Designing a minibinder against flagellar protein FliT

A lone tryptophan marked one end of the binding site on FliT, a flagellar protein from Gammaproteobacteria. From there, a strip of leucines and methionines, bordered by charged residues, ran to a phenylalanine. A 69-residue minibinder laid its second helix along this strip.

Target sequence: MTRLEQDLSTEQSTGQCRRLADVLSVTRTMLEHANAGNWDDVAELERARRDDLERCFSEAVDPRHSELVSEALAVMLHLNDELMGVLASARDAVLEQGINQARTRSAVGSYQDIQHSPG

Starting binder: MSLLKRLKKAKKKVKKIKKEIESDSDSEELRIIKQVLKSSLIAEVAIEYYMAGGNPEVVQELIDDLEKI

The two are predicted to dock like this:
Amino acid sequence: MTRLEQDLSTEQSTGQCRRLADVLSVTRTMLEHANAGNWDDVAELERARRDDLERCFSEAVDPRHSELVSEALAVMLHLNDELMGVLASARDAVLEQGINQARTRSAVGSYQDIQHSPG
Amino acid sequence: MSLLKRLKKAKKKVKKIKKEIESDSDSEELRIIKQVLKSSLIAEVAIEYYMAGGNPEVVQELIDDLEKI
């Protein structure tokens, strides 16, 4: 747990702050699962993350914690961008694996397709 | 960049990933990856709009609209 997540989760925290802390923690866990290829877990966590974000956004920013909320949202954007990068790389890897499997079947019958199917 | 320009750019990005979802014969794994990528892009847009002081009702409408396109 980061210092920001600790600050969001104090006894004095609003529900919005606690939900933001949860979203940050969930996003970090999604990154771990995406890097490990645990896609069912990523999908489950994304649904939970979306629900928490929508609940957070249904409220105006708490003026008592506006700076903390702004910092949390900025970190969220950074983590979310990192997650999208991992997802894009995983998409390319899965597509490449599918192409290679097709090339293997084709290589039994024909050699030419391998050279024109870049992955 | 104005908020309106950011929203237009974001809509283009969502449309692009939607086309990728529609155009591929996808394994379940690939389908999950593309769906989470789309959802994460929508989250980015919603977060940016909310940070800019966006009205909570408009933020929800924005999410709903991006899910539909």

Every structure and verdict here came from computation rather than measurement. Each mutant was built on and compared with the incumbent, the best design so far.

1. E to D at position 20 with Y to L at position 50 seemed to diminish predicted affinity. The shorter aspartate lost the salt bridge from helix 1 to target R91. Leucine kept target F57 but gave up V61, L73 and the tyrosine's hydrogen bonds to Q16 and the loop backbone. Either loss could have mattered.

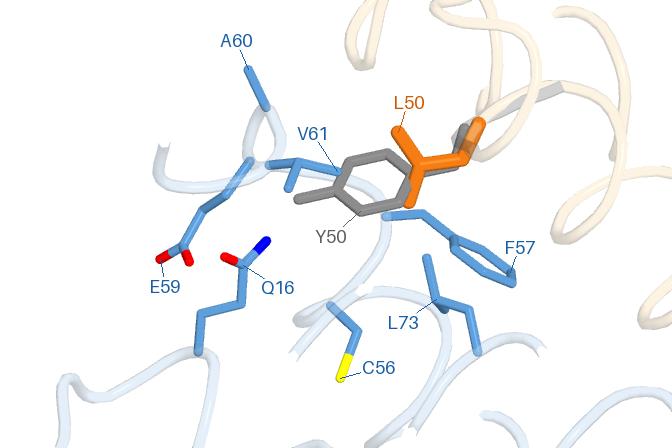
Y to L at position 50, old side chain gray and new orange, with target Q16, F57, V61 and L73 in blue. Dashes in these pictures mark polar contacts in a single prediction; the text follows the consensus of the predictions, so the two can differ.

2. The mutant with L to I at position 37 and Y to L at position 50 was predicted to bind about as well, and the incumbent stayed. Binder I37 traded target M84 for R91 while keeping L87. The tyrosine's hydrogen bonds vanished again, though this time leucine held target L73 as well as F57, perhaps softening the loss.

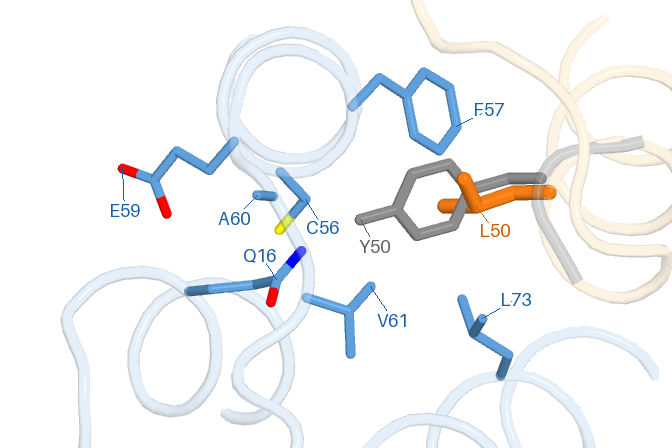
Y to L at position 50 beside target Q16, F57 and L73.

3. With K to E at position 16 and V to T at position 36, affinity was expected to increase. Position 16, in helix 1, had no consistent target contact either way. Threonine, shaped like valine but bearing a hydroxyl, met the same target residues, V42, E46 and L87. The contacts did not explain the gain. Both substitutions were carried forward.

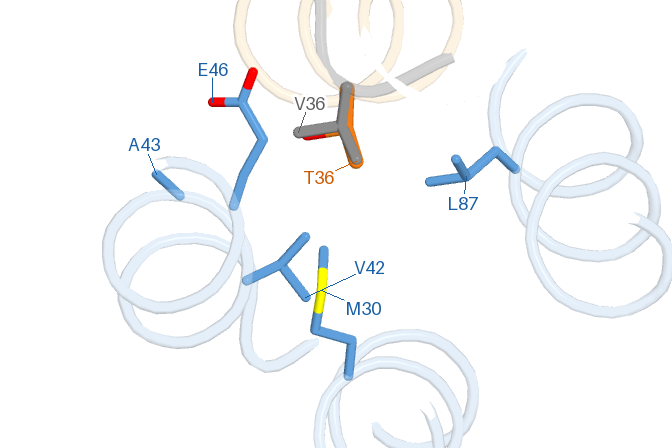
V to T at position 36 among target V42, E46 and L87.

4. S to Q at position 27 with I to E at position 42 seemed to diminish modelled affinity sharply. The loop glutamine only grazed target V94, while position 42 lost a faint contact with target R50. Such small changes hardly explained the drop, though a new charge may have disturbed the binder's own packing.

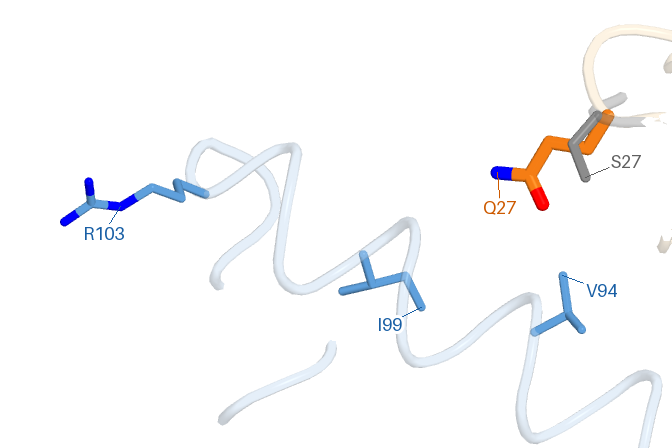
S to Q at position 27 near target V94, I99 and R103.

5. The mutant with I to E at position 17 and S to N at position 39 was predicted to bind worse. Binder E17 gained a salt bridge to target R91, while N39 kept a hydrogen bond to target E46 but lost those to R50. The added charge pair apparently could not offset replacing the isoleucine, the serine or both.

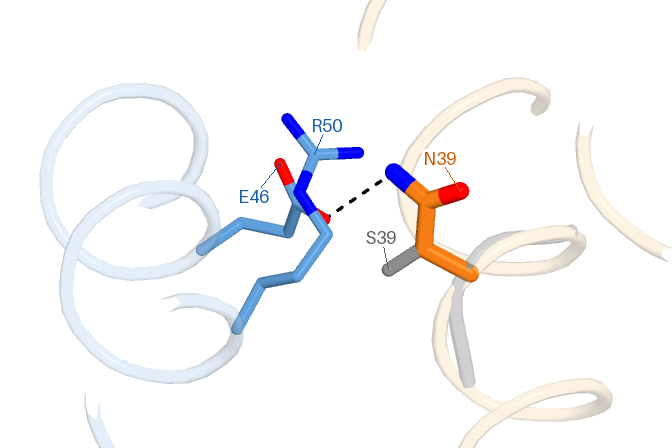
S to N at position 39 with target E46 and R50.

6. Given E to D at position 29 and I to P at position 42, affinity was expected to fall steeply. Binder D29 still lay against target W39 but lost its hydrogen bond, and P42 no longer brushed target R50. Proline lacks the backbone hydrogen a helix needs, so it may have destabilized the main binding helix.

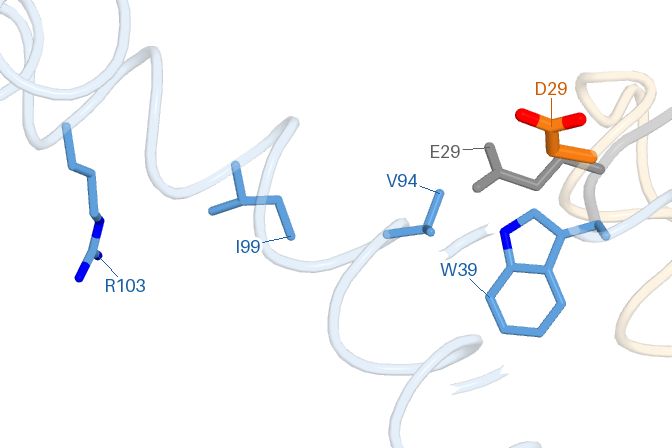
E to D at position 29 near target W39 and V94.

7. L to Y at position 30 with P to V at position 56 appeared to lower computed affinity. Tyrosine kept the leucine's partners, target R91 and V94, while valine, in helix 3, exchanged target A60 for F57. Binder S39 lost its hydrogen bonds to target R50, but that had also happened in mutant 2, so the cause remained unclear.

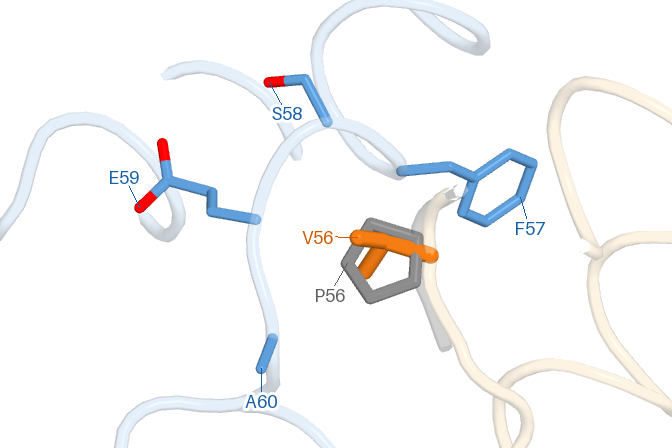
P to V at position 56 beside target F57, S58, E59 and A60.

8. The mutant with E to D at position 20 and Q to N at position 60 bound worse in the prediction. Each side chain became one carbon shorter. Binder N60 only skimmed target E54, and D20 again lost the salt bridge to target R91, suggesting that this pairing needed glutamate's reach.

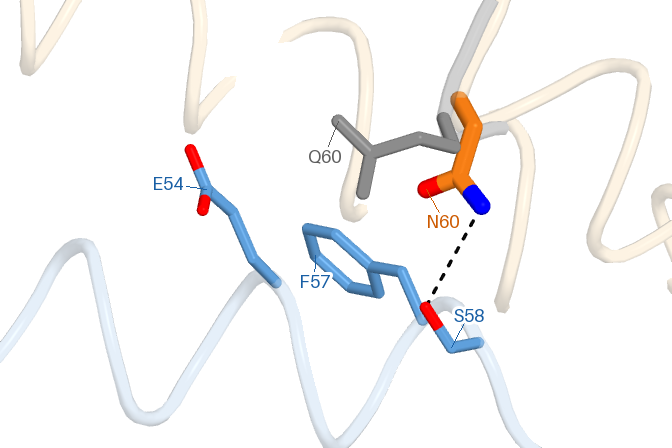
Q to N at position 60 near target E54, F57 and S58.

9. With T to V at position 36 and M to K at position 51, affinity was expected to stay about level, and neither was kept. The restored valine had the same partners as threonine. Lysine swapped target L77 for S70 but retained L73 and A74, its long hydrocarbon stem plausibly standing in for methionine.

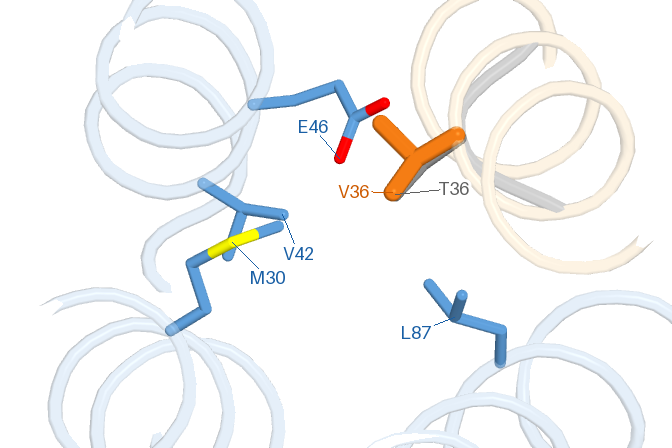
T to V at position 36 among target V42, E46 and L87.

10. S to G at position 39 with Y to L at position 50 seemed to reduce predicted affinity. Glycine gave up the hydrogen bonds to target E46 and R50 and may have loosened the helix. Leucine retained only target F57, so two separate patches of the interface thinned at once.

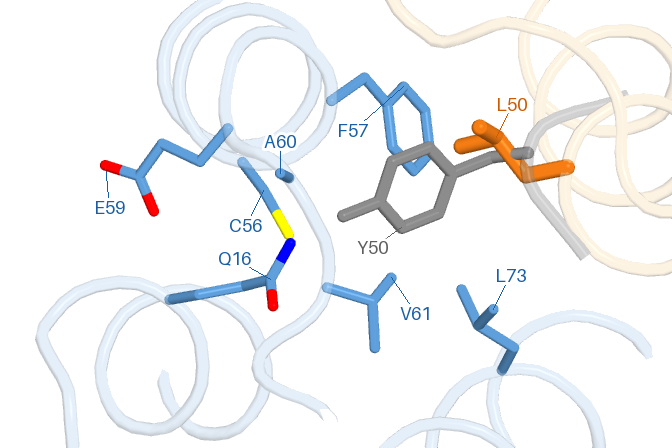
Y to L at position 50 with target Q16, F57, E59 and V61.

11. The mutant with K to G at position 34 and Y to L at position 50 was modelled as a weaker binder. Glycine, a poor helix former, removed a glancing contact with target R91. Leucine lost even target F57 and merely brushed C56, E59 and V61. Binder E67 also lost its salt bridge to target R50, leaving several possible causes.

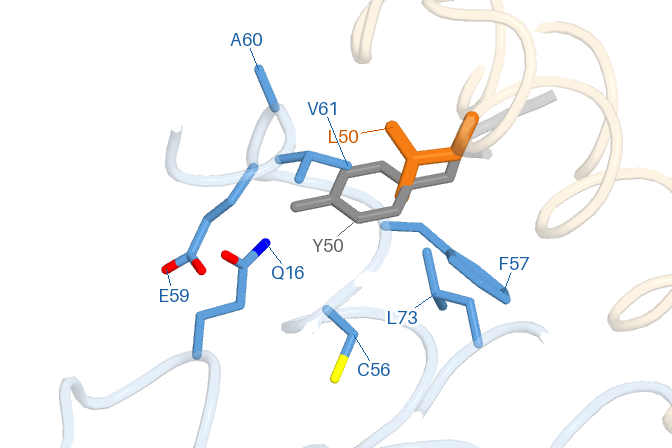
Y to L at position 50 near target C56, F57, E59 and V61.

12. Given I to E at position 33 and E to I at position 44, affinity was expected to decrease greatly. Binder I44 added contacts with target L77 and N80. E33 gained a hydrogen bond to the backbone of target R91 but lost L87. Placing a carboxylate against the nonpolar surfaces of target W39 and A90 was a likely cost, although it was not tested alone.

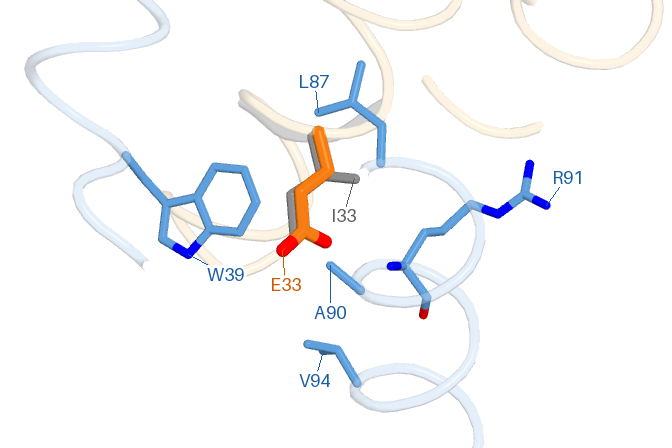
I to E at position 33 among target W39, L87, A90 and R91.

13. L to I at position 37 with S to L at position 40 seemed to enhance predicted affinity. Binder L40 surrendered serine's hydrogen bond to target R49 but settled against N80 and L83 as well as M84, plausibly filling a largely hydrophobic space. I37 shifted from target M84 to R91, as in mutant 2. That earlier tie hinted that L40 mattered more, without isolating it. Both substitutions joined the incumbent.

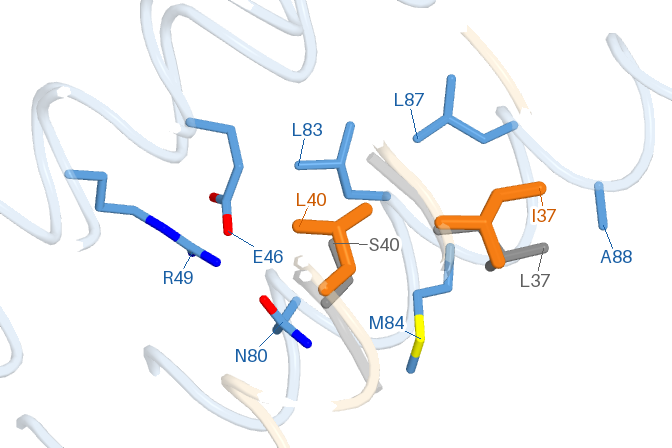
S to L at position 40 and L to I at position 37, with target R49, N80, L83, M84 and L87.

14. The mutant with I to K at position 32 and E to Q at position 67 was predicted to bind worse. Lysine left target W39 to pair with D40, while the neutral glutamine lost the salt bridge to target R50. Exchanging one charge pair for another while uncovering part of the tryptophan looked like a poor trade.

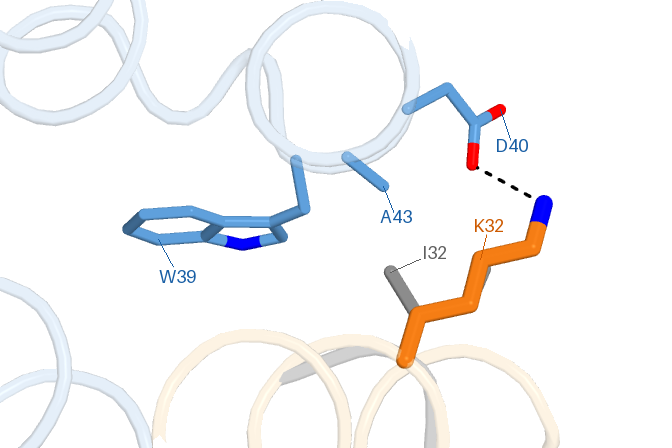
I to K at position 32 beside target W39, D40 and A43.

15. With L to H at position 30 and S to W at position 39, affinity was expected to drop sharply. The more polar histidine kept target V94 and L95 but lost R91. The binder's new tryptophan lay against target E46 and R50 without the former backbone hydrogen bond, and binder I42, E44 and Q60 each lost some packing.

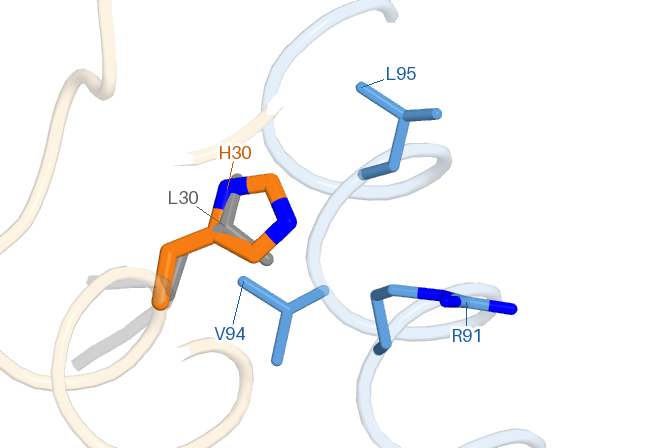
L to H at position 30 near target R91, V94 and L95.

16. S to W at position 39 with M to K at position 51 seemed to leave predicted affinity intact, so the incumbent stayed. Lysine retained target L73 and A74, and tryptophan again met target E46 and R50, with the same losses elsewhere. Its tolerance here pointed to histidine as the likelier problem in mutant 15, unless lysine was compensating.

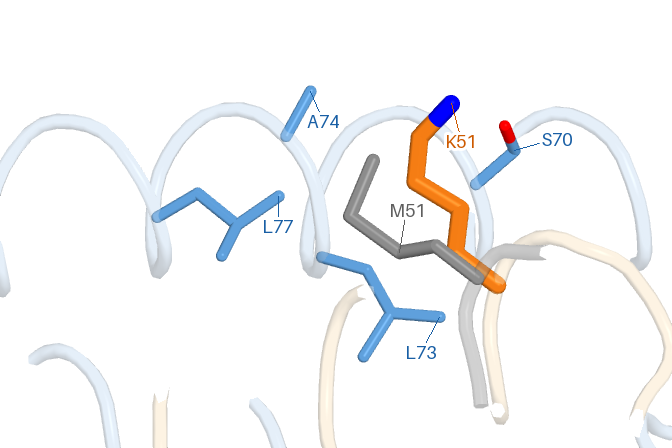
M to K at position 51 beside target S70, L73, A74 and L77.

The best design was mutant 13, which differed from the start by carrying E16, T36, I37 and L40. It was predicted to bind better than the starting binder, with a confidently modelled interface.

Final binder: MSLLKRLKKAKKKVKEIKKEIESDSDSEELRIIKQTIKSLLIAEVAIEYYMAGGNPEVVQELIDDLEKI

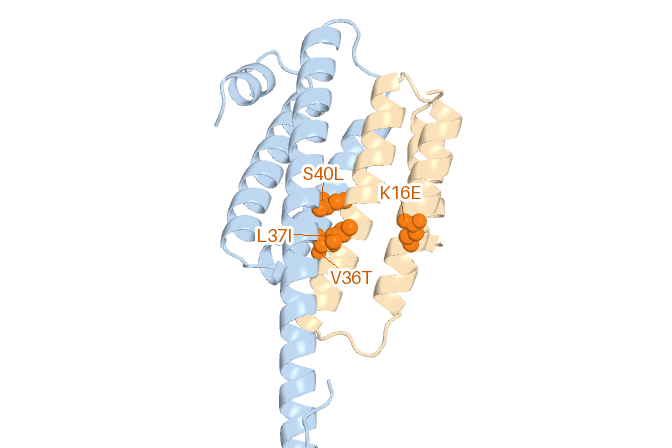
The final complex, with the target pale blue, the binder pale orange and the substituted side chains as orange spheres.

Overall, the predictions favored a hydrophobic face on helix 2: L30 against target R91, V94 and L95, I32 and I33 against target W39, I37 and L40 over target L83, M84 and L87, and the unvaried I47 between target F57 and L77. Tyrosine was the safer choice at position 50, combining packing with hydrogen bonds. Around this face, they favored glutamates at binder positions 20, 29 and 67 to reach target R91, W39 and R50, respectively.

Binder position 36 appeared to accept threonine or valine, and 51 methionine or lysine. Serine remained the default at 39, though tryptophan was tolerated once. Because substitutions came in pairs, the warnings were inferences: the predictions disfavored proline or glycine in helix 2, charge at 32, 33 or 42, aromatic replacements at 30, and shorter acids at 20 or 29.